Mutations in a nanobody directed at a Dactylosporangium STAS domain-containing protein

The site on this target, a STAS domain-containing protein from Dactylosporangium, posed a problem of mixed chemistry. Its largely helical surface placed aliphatic side chains beside glutamine, aspartate and arginine, so a binder had to cover nonpolar patches without leaving polar groups short of partners. No experimental measurements were involved: all structures and effects on binding were computational predictions.

Target sequence: MTAERAPQEPATPTAASPAGHVEVLVTERLDVASVRRCQAMLAHALSRHPARLIVDLSRCSGIDATGIGVLLDAHRALWRQGSRLTLRAVPPEVWRMFVLARVDHVFDVVAQESAAAVPPQAG

Starting nanobody (VHH): QVQLQESGGGLVQAGGSLRLSCTASGRTSSINHMGWFRQAPGKEREFVATVSLFFDYADYADSVKGRFTISRDNAKNTVYLQMNSLKPEDTAVYYCAAFDFAVDYGAEEVKYWGQGTQVTVSS

Folding the sequences together gives this model.
């Protein structure tokens, strides 16, 4: 038996993100041991239907093929809903794994300091 | 360390339908996608359909779009392939496949294979 839900209330915008961004900080390895926690966090973020999901990898200590798969799946799911994934502050170890897996050209990647857009006297 | 068990194959007339099932057991946290490949006599295994186990998206080979639907039941660790409007050229051994990740959905990217189930479509 499948219950059809009526259209829900308008989606709540991401907290204070001016372009409908959602940000997720990864604080552990993205590997088979931690993948379920990361998947749950990303799935929640996707359910908010952001224009862009930013995944900060500055605290990510490593990645394996399962972790790459999680990021690829999030990228594809966002693409299908008209949204985009951005990876921020990819550590060198993680980047080397992207290159080995030949997914280094798939992801939109930015540096850590890209969030500091306001000049010091302005803010 | 993941075992895949298919069921649901058989003989069906052209225009008919079949539903394949594949249940995963073992260390399923190491896989992010499940799907189906098929191999007709004298041909290489070819991608049919895949579904993300965690995100809301599926992908299909062009030859089956609109006729086949892949779905999942996470409570049962099971994916299904509903095959409608079957044609004689759909005759093949259908293999359940599981990936940690895949770029092109090539057979070489599959991490675990099922044993295969025969689908025969008579004209």

Residues are numbered sequentially along each chain, not by an antibody scheme. In the starting model, the nanobody's CDR1 loop hydrogen-bonded to the target through Asn32 and His33. CDR2 supplied Phe54, Phe55 and Tyr57, along with a salt bridge from Asp59 to target Arg80, and CDR3 supplied Phe101 and backbone hydrogen bonds to target Arg76. All mutations were in the nanobody. Each design was built on and compared with the baseline, the best design up to that point.

1. Phe99→Leu in CDR3 was predicted to diminish binding sharply. Phe99 had no persistent contact with the target, yet the leucine variant could not be placed reliably. Direct contacts did not explain the loss, although the ring may have supported the shape of the loop.

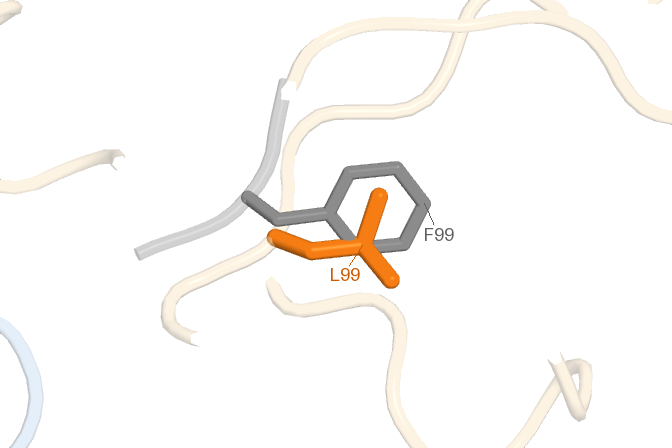
Phe99→Leu, with the old side chain in gray and the new one in orange; target residues, blue in the close-ups, are too distant to appear here. Throughout, dashed lines are the polar contacts of just the one model drawn; the description keeps to bonds found in a majority of the models.

2. Phe55→Ile in CDR2 also greatly diminished predicted binding. The phenylalanine had rested against target Leu42, Ala43, Leu46, Asp73, Ala74 and Ala77, and no dependable complex emerged without it. Isoleucine is hydrophobic too, but its shorter, β-branched side chain probably could not cover this broad patch as a flat ring did.

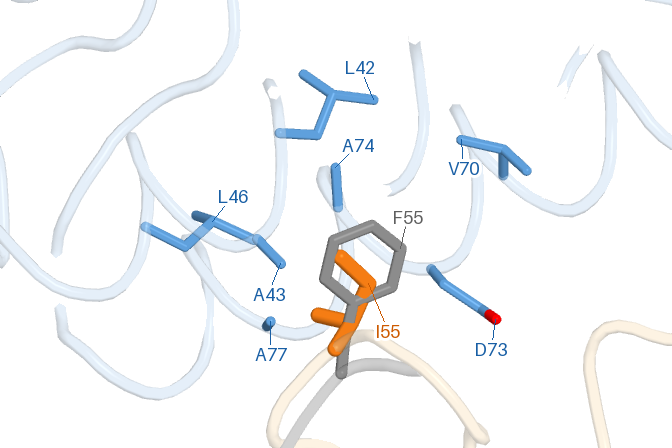
Phe55→Ile among target Leu42, Ala43, Leu46, Val70, Asp73, Ala74 and Ala77.

3. With Val103→Phe in CDR3, binding was predicted to diminish. The valine had hydrogen-bonded to target Arg76 through its backbone, whereas the phenylalanine lacked that bond and touched the target's own Val103. Accommodating the ring may have shifted the backbone, exchanging a well-placed polar interaction for a less useful nonpolar one.

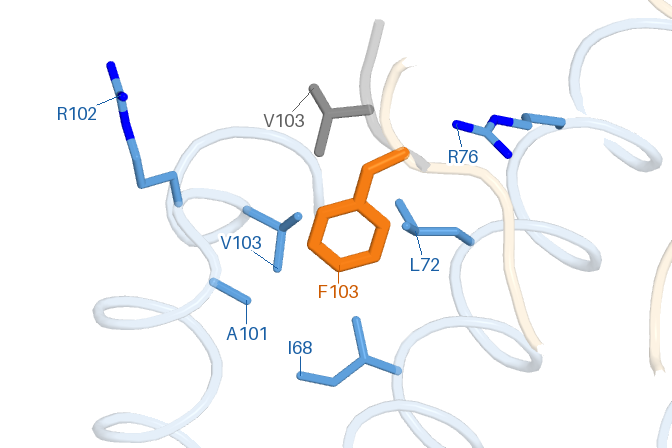
Nanobody Val103→Phe near target Leu72, Arg76, Arg102 and Val103.

4. Ser29→Asn in CDR1 and Tyr57→Asn in CDR2 were together predicted to diminish binding. Ser29 had only grazed the target, while Asn29 hydrogen-bonded to the backbone of target Val32. Asn57 bonded to the backbone of target Asp73 and stayed against Ala77 and Arg80, but lost the tyrosine's packing with Asp73 and Arg76. The new bonds may not have repaid the loss of the ring, although the two mutations were not separated.

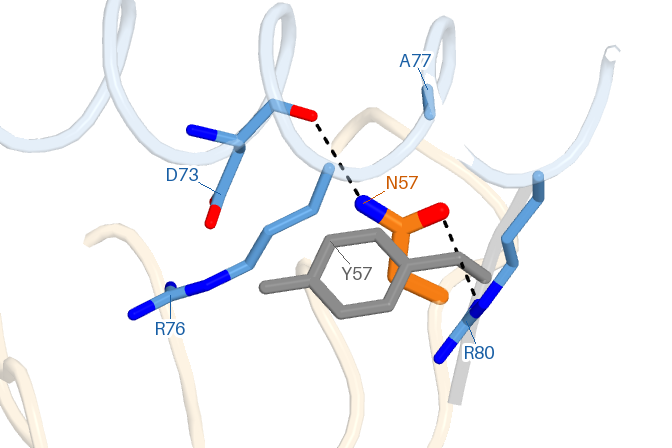
Tyr57→Asn beside target Asp73, Arg76, Ala77 and Arg80.

5. Asp100→Val in CDR3 was predicted to boost binding, and this design became the baseline. The aspartate had lain at the fringe of target Ala65, Thr66 and Gly69, whereas valine settled against Ala65. A small hydrophobic group probably suited this uncharged surface better than a carboxylate, which is costly to strip of water. Elsewhere, nanobody Tyr105 came to rest on target Arg76, and Asn32 exchanged its hydrogen bonds to target Gln39 and the Thr66 backbone for a bond to the Gly69 backbone.

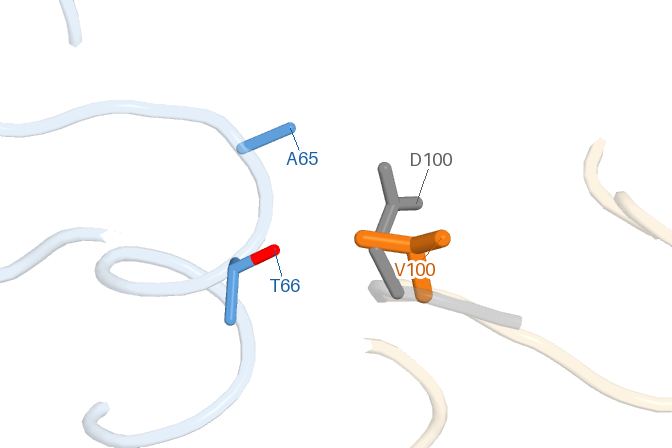
Asp100→Val next to target Ala65 and Thr66.

6. Combining Phe54→Thr in CDR2 with Ala102→Pro in CDR3 diminished predicted binding severely. Thr54 kept the contact with target Gln39 and added a hydrogen bond to it, and Pro102 retained the backbone bond to target Arg76. However, nanobody His33 lost its packing with target Asp73, Val100 left target Ala65, and Asn32 switched its bond from the Gly69 backbone to Gln39. Either the missing ring or the rigid proline could have unsettled these neighbors.

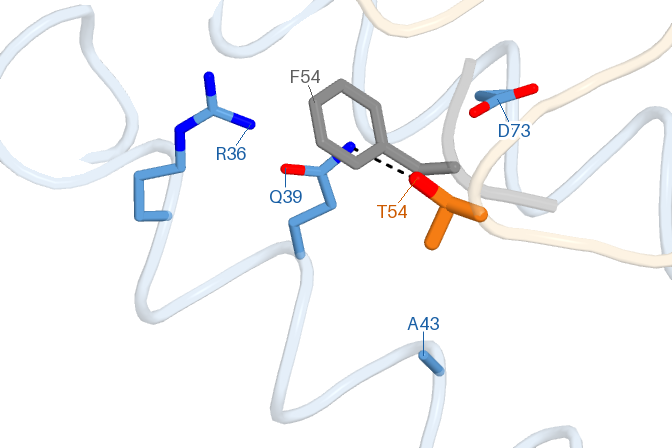
Phe54→Thr with target Arg36, Gln39, Ala43 and Asp73.

7. Phe55→Tyr in CDR2 and Phe101→Tyr in CDR3 left predicted binding essentially unchanged, and neither was adopted. Tyr55 kept the phenylalanine's contacts except that with target Leu42. Tyr101 lay against target Ala65, Ile68, Leu72 and Ala101, as Phe101 had. Both sites appeared to tolerate a hydroxyl on the ring, but neither hydroxyl found a hydrogen-bond partner on the target.

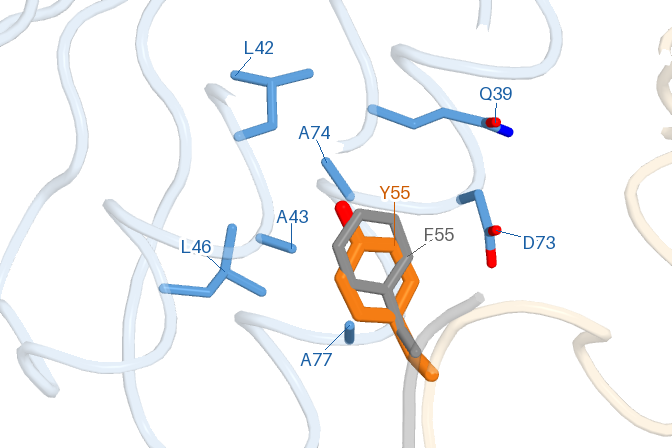
Phe55→Tyr among target Leu42, Ala43, Leu46, Asp73, Ala74 and Ala77.

8. Phe99→Leu, this time paired with Val103→Leu in the same loop, was predicted to diminish binding greatly. Position 99 still made no lasting target contact, and Leu103 kept the backbone bond to target Arg76 while reaching Arg102. Among other shifts, nanobody Tyr57 lost its hydrogen bond and packing with target Asp73. Because Phe99→Leu had been damaging alone, it was the likelier cause, and the effect of Leu103 remained unknown.

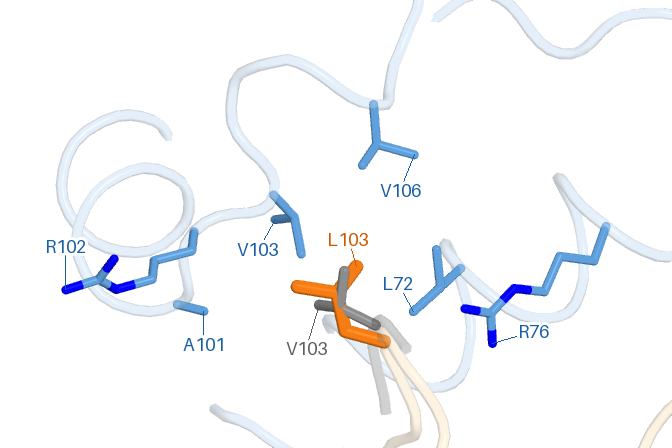
Nanobody Val103→Leu near target Leu72, Arg76, Arg102 and Val103.

9. A boost in binding was predicted for Asn32→Ser in CDR1, which was carried into the baseline. The asparagine had pressed against target Gly69 and hydrogen-bonded to its backbone, while serine only brushed Gly69 and Asp73. The contacts alone did not account for the gain. One possibility was that a smaller residue let the surrounding loops sit more comfortably on the helix.

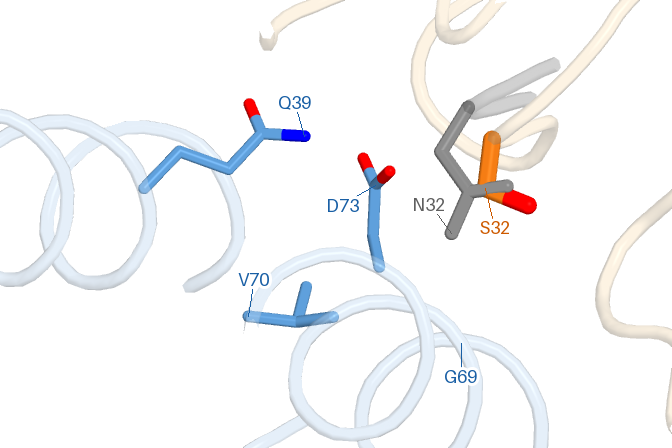
Asn32→Ser facing target Gln39, Gly69, Val70 and Asp73.

10. Ser30→Ala in CDR1 together with Tyr57→Phe in CDR2 was predicted to boost binding, and both were kept. Position 30 remained in slight contact with target Val32 and Thr66. Phe57 preserved the ring's packing against target Asp73, Arg76, Ala77 and Arg80 but gave up the hydroxyl's bond to Asp73, which instead bonded to nanobody His33. Phe54 gained contact with target Val35 and a backbone hydrogen bond to Gln39, while Tyr105 lost a hydrogen bond to target Arg76. This design alone could not apportion the benefit between the mutations.

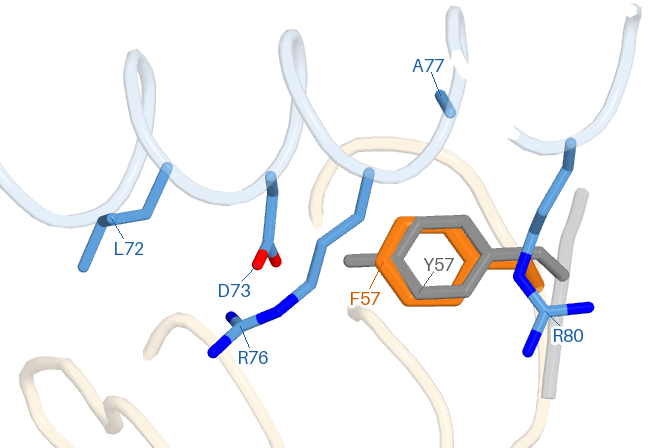
Tyr57→Phe beside target Leu72, Asp73, Arg76, Ala77 and Arg80.

11. Phe54→Val in CDR2 sharply diminished predicted binding. In the baseline, the ring spanned target Val35, Gln39, Gly69 and Val70, and the valine variant had no well-defined placement. Valine was probably too short to bridge these two helices, an interpretation consistent with the result for the similarly sized threonine in design 6.

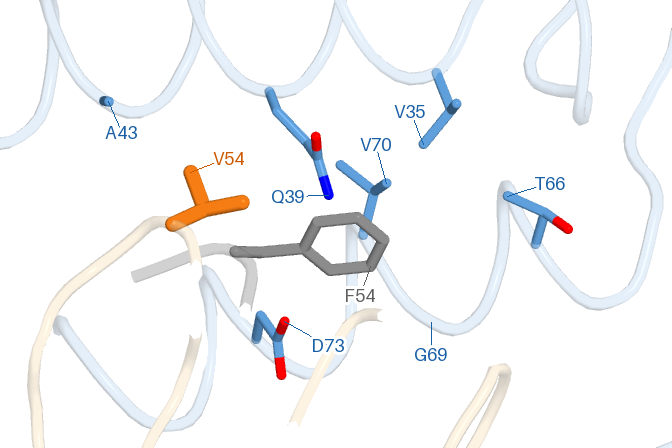
Phe54→Val with target Val35, Gln39, Gly69 and Val70.

12. Ser32→Asn, which restored the original CDR1 residue, was predicted to diminish binding by a large margin. Where serine had made only glancing contact, asparagine lay against target Gly69 without regaining its earlier hydrogen bond. An amide held there without a partner may have been costly, and the result agreed with the preference for serine in design 9.

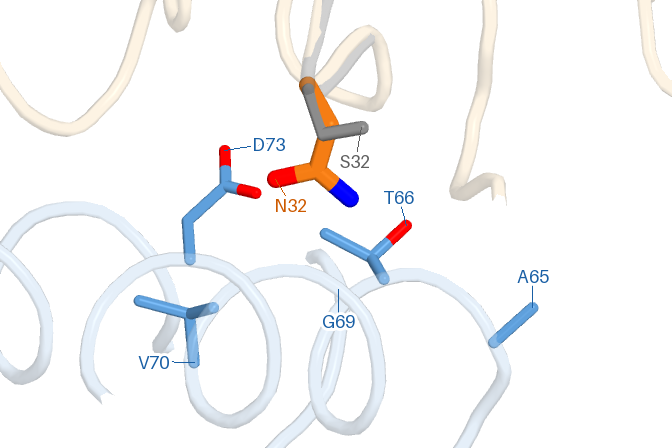
Ser32→Asn near target Thr66, Gly69, Val70 and Asp73.

13. For Phe101→Ser with Asp104→Phe, both in CDR3, predicted binding diminished steeply. Phe101 had covered target Ala65, Ile68, Leu72 and Ala101, whereas Asp104 had no stable contact, and the variant's position on the target was uncertain. Uncovering that hydrophobic patch was the more plausible cause, but a contribution from Phe104 could not be excluded.

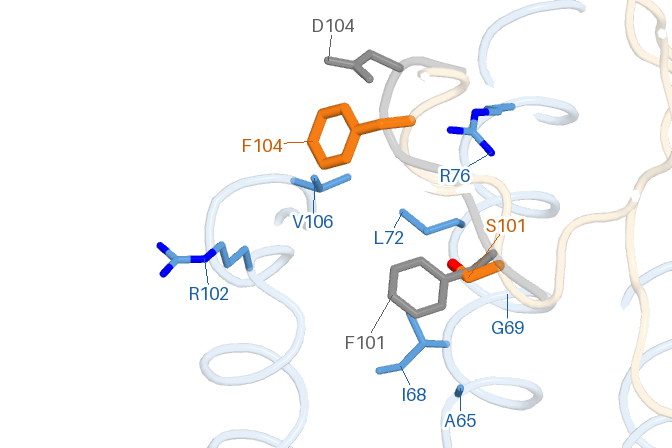
Phe101→Ser and Asp104→Phe, overlaid on the baseline pose near target Ala65, Ile68, Leu72, Arg76 and Arg102.

14. Tyr105→Glu in CDR3 was predicted to diminish binding greatly. The tyrosine had lain against target Arg76, and the glutamate variant yielded no credible arrangement of the complex. Although glutamate can pair with arginine, its charge apparently did not replace the broad ring surface, which may also have helped organize the loop.

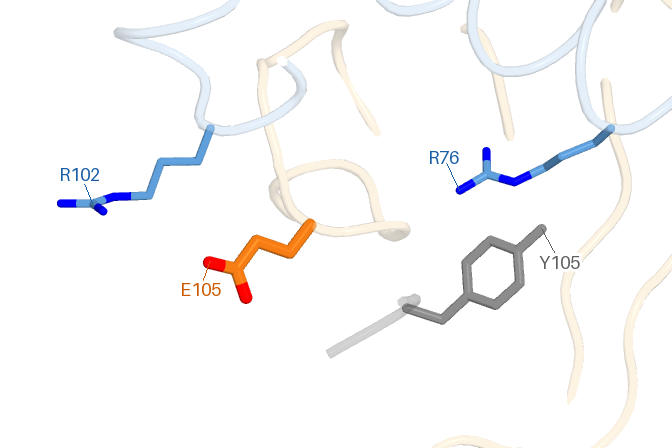
Tyr105→Glu, overlaid on the baseline pose beside target Arg76 and Arg102.

15. Phe101→Glu in CDR3 likewise diminished predicted binding severely. The ring's contacts with target Ala65, Ile68, Leu72 and Ala101 gave way to a complex that could not be modelled with confidence. A carboxylate would be poorly solvated among these aliphatic residues. Taken with the tolerated tyrosine and the serine variant, this suggested a need for a large, mostly nonpolar side chain.

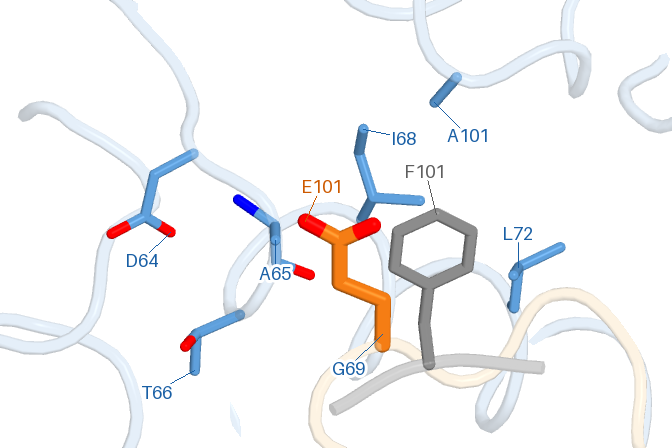
Phe101→Glu, overlaid on the baseline pose near target Asp64, Ala65, Ile68, Leu72 and Ala101.

16. Returning the CDR2 hydroxyl with Phe57→Tyr was predicted to diminish binding. Tyr57 kept the ring contacts and again hydrogen-bonded to target Asp73, but nanobody His33 lost its bond to that residue. Phe54 gained target Ala43 while losing Val35 and its backbone bond to Gln39. The hydroxyl thus seemed to compete with His33 for Asp73. This single reversal supported a benefit from Phe57 in design 10, leaving the contribution of Ala30 unresolved.

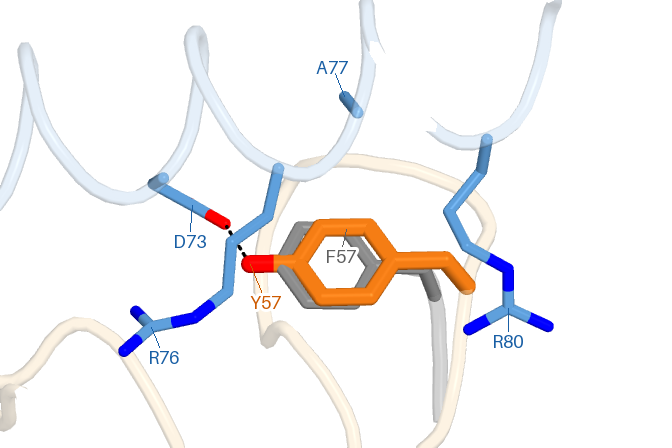
Phe57→Tyr beside target Asp73, Arg76, Ala77 and Arg80.

Design 10 was the best overall, carrying Ser30→Ala, Asn32→Ser, Tyr57→Phe and Asp100→Val. It was predicted to bind far better than the starting nanobody, through a confidently modelled interface.

Final nanobody: QVQLQESGGGLVQAGGSLRLSCTASGRTSAISHMGWFRQAPGKEREFVATVSLFFDFADYADSVKGRFTISRDNAKNTVYLQMNSLKPEDTAVYYCAAFVFAVDYGAEEVKYWGQGTQVTVSS

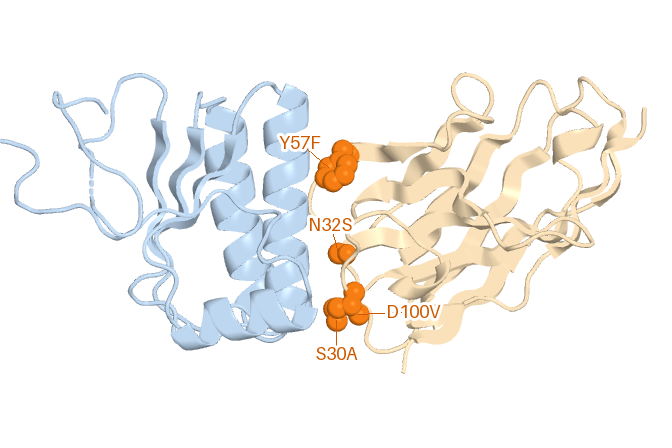
The final complex, with the target in pale blue, the nanobody in pale orange and side chains that differ from the start as orange spheres.

The predictions favored an interface carried by aromatic rings. Nanobody Phe54 bridged target Val35, Gln39, Gly69 and Val70; Phe55 covered the patch around target Leu42, Leu46 and Ala77; and Phe101 covered target Ala65, Ile68, Leu72 and Ala101. Nanobody Phe57 and Tyr105 lay against target Arg76, and Phe99 mattered without steady contact. Small residues were preferred close to the helix, with serine at nanobody position 32 and valine in place of aspartate at 100.

In the best model, target Asp73 was paired with nanobody His33 and Ser52, target Arg80 with Asp59 and the Ala58 backbone, and target Arg76 with the backbone of Ala102 and Val103. The predictions argued against smaller aliphatic residues at nanobody positions 54, 55 and 99, glutamate at 101 or 105, a bulky ring at 103, and asparagine at 32 or tyrosine at 57, whose extra hydrogen bonds did not translate into better computed binding.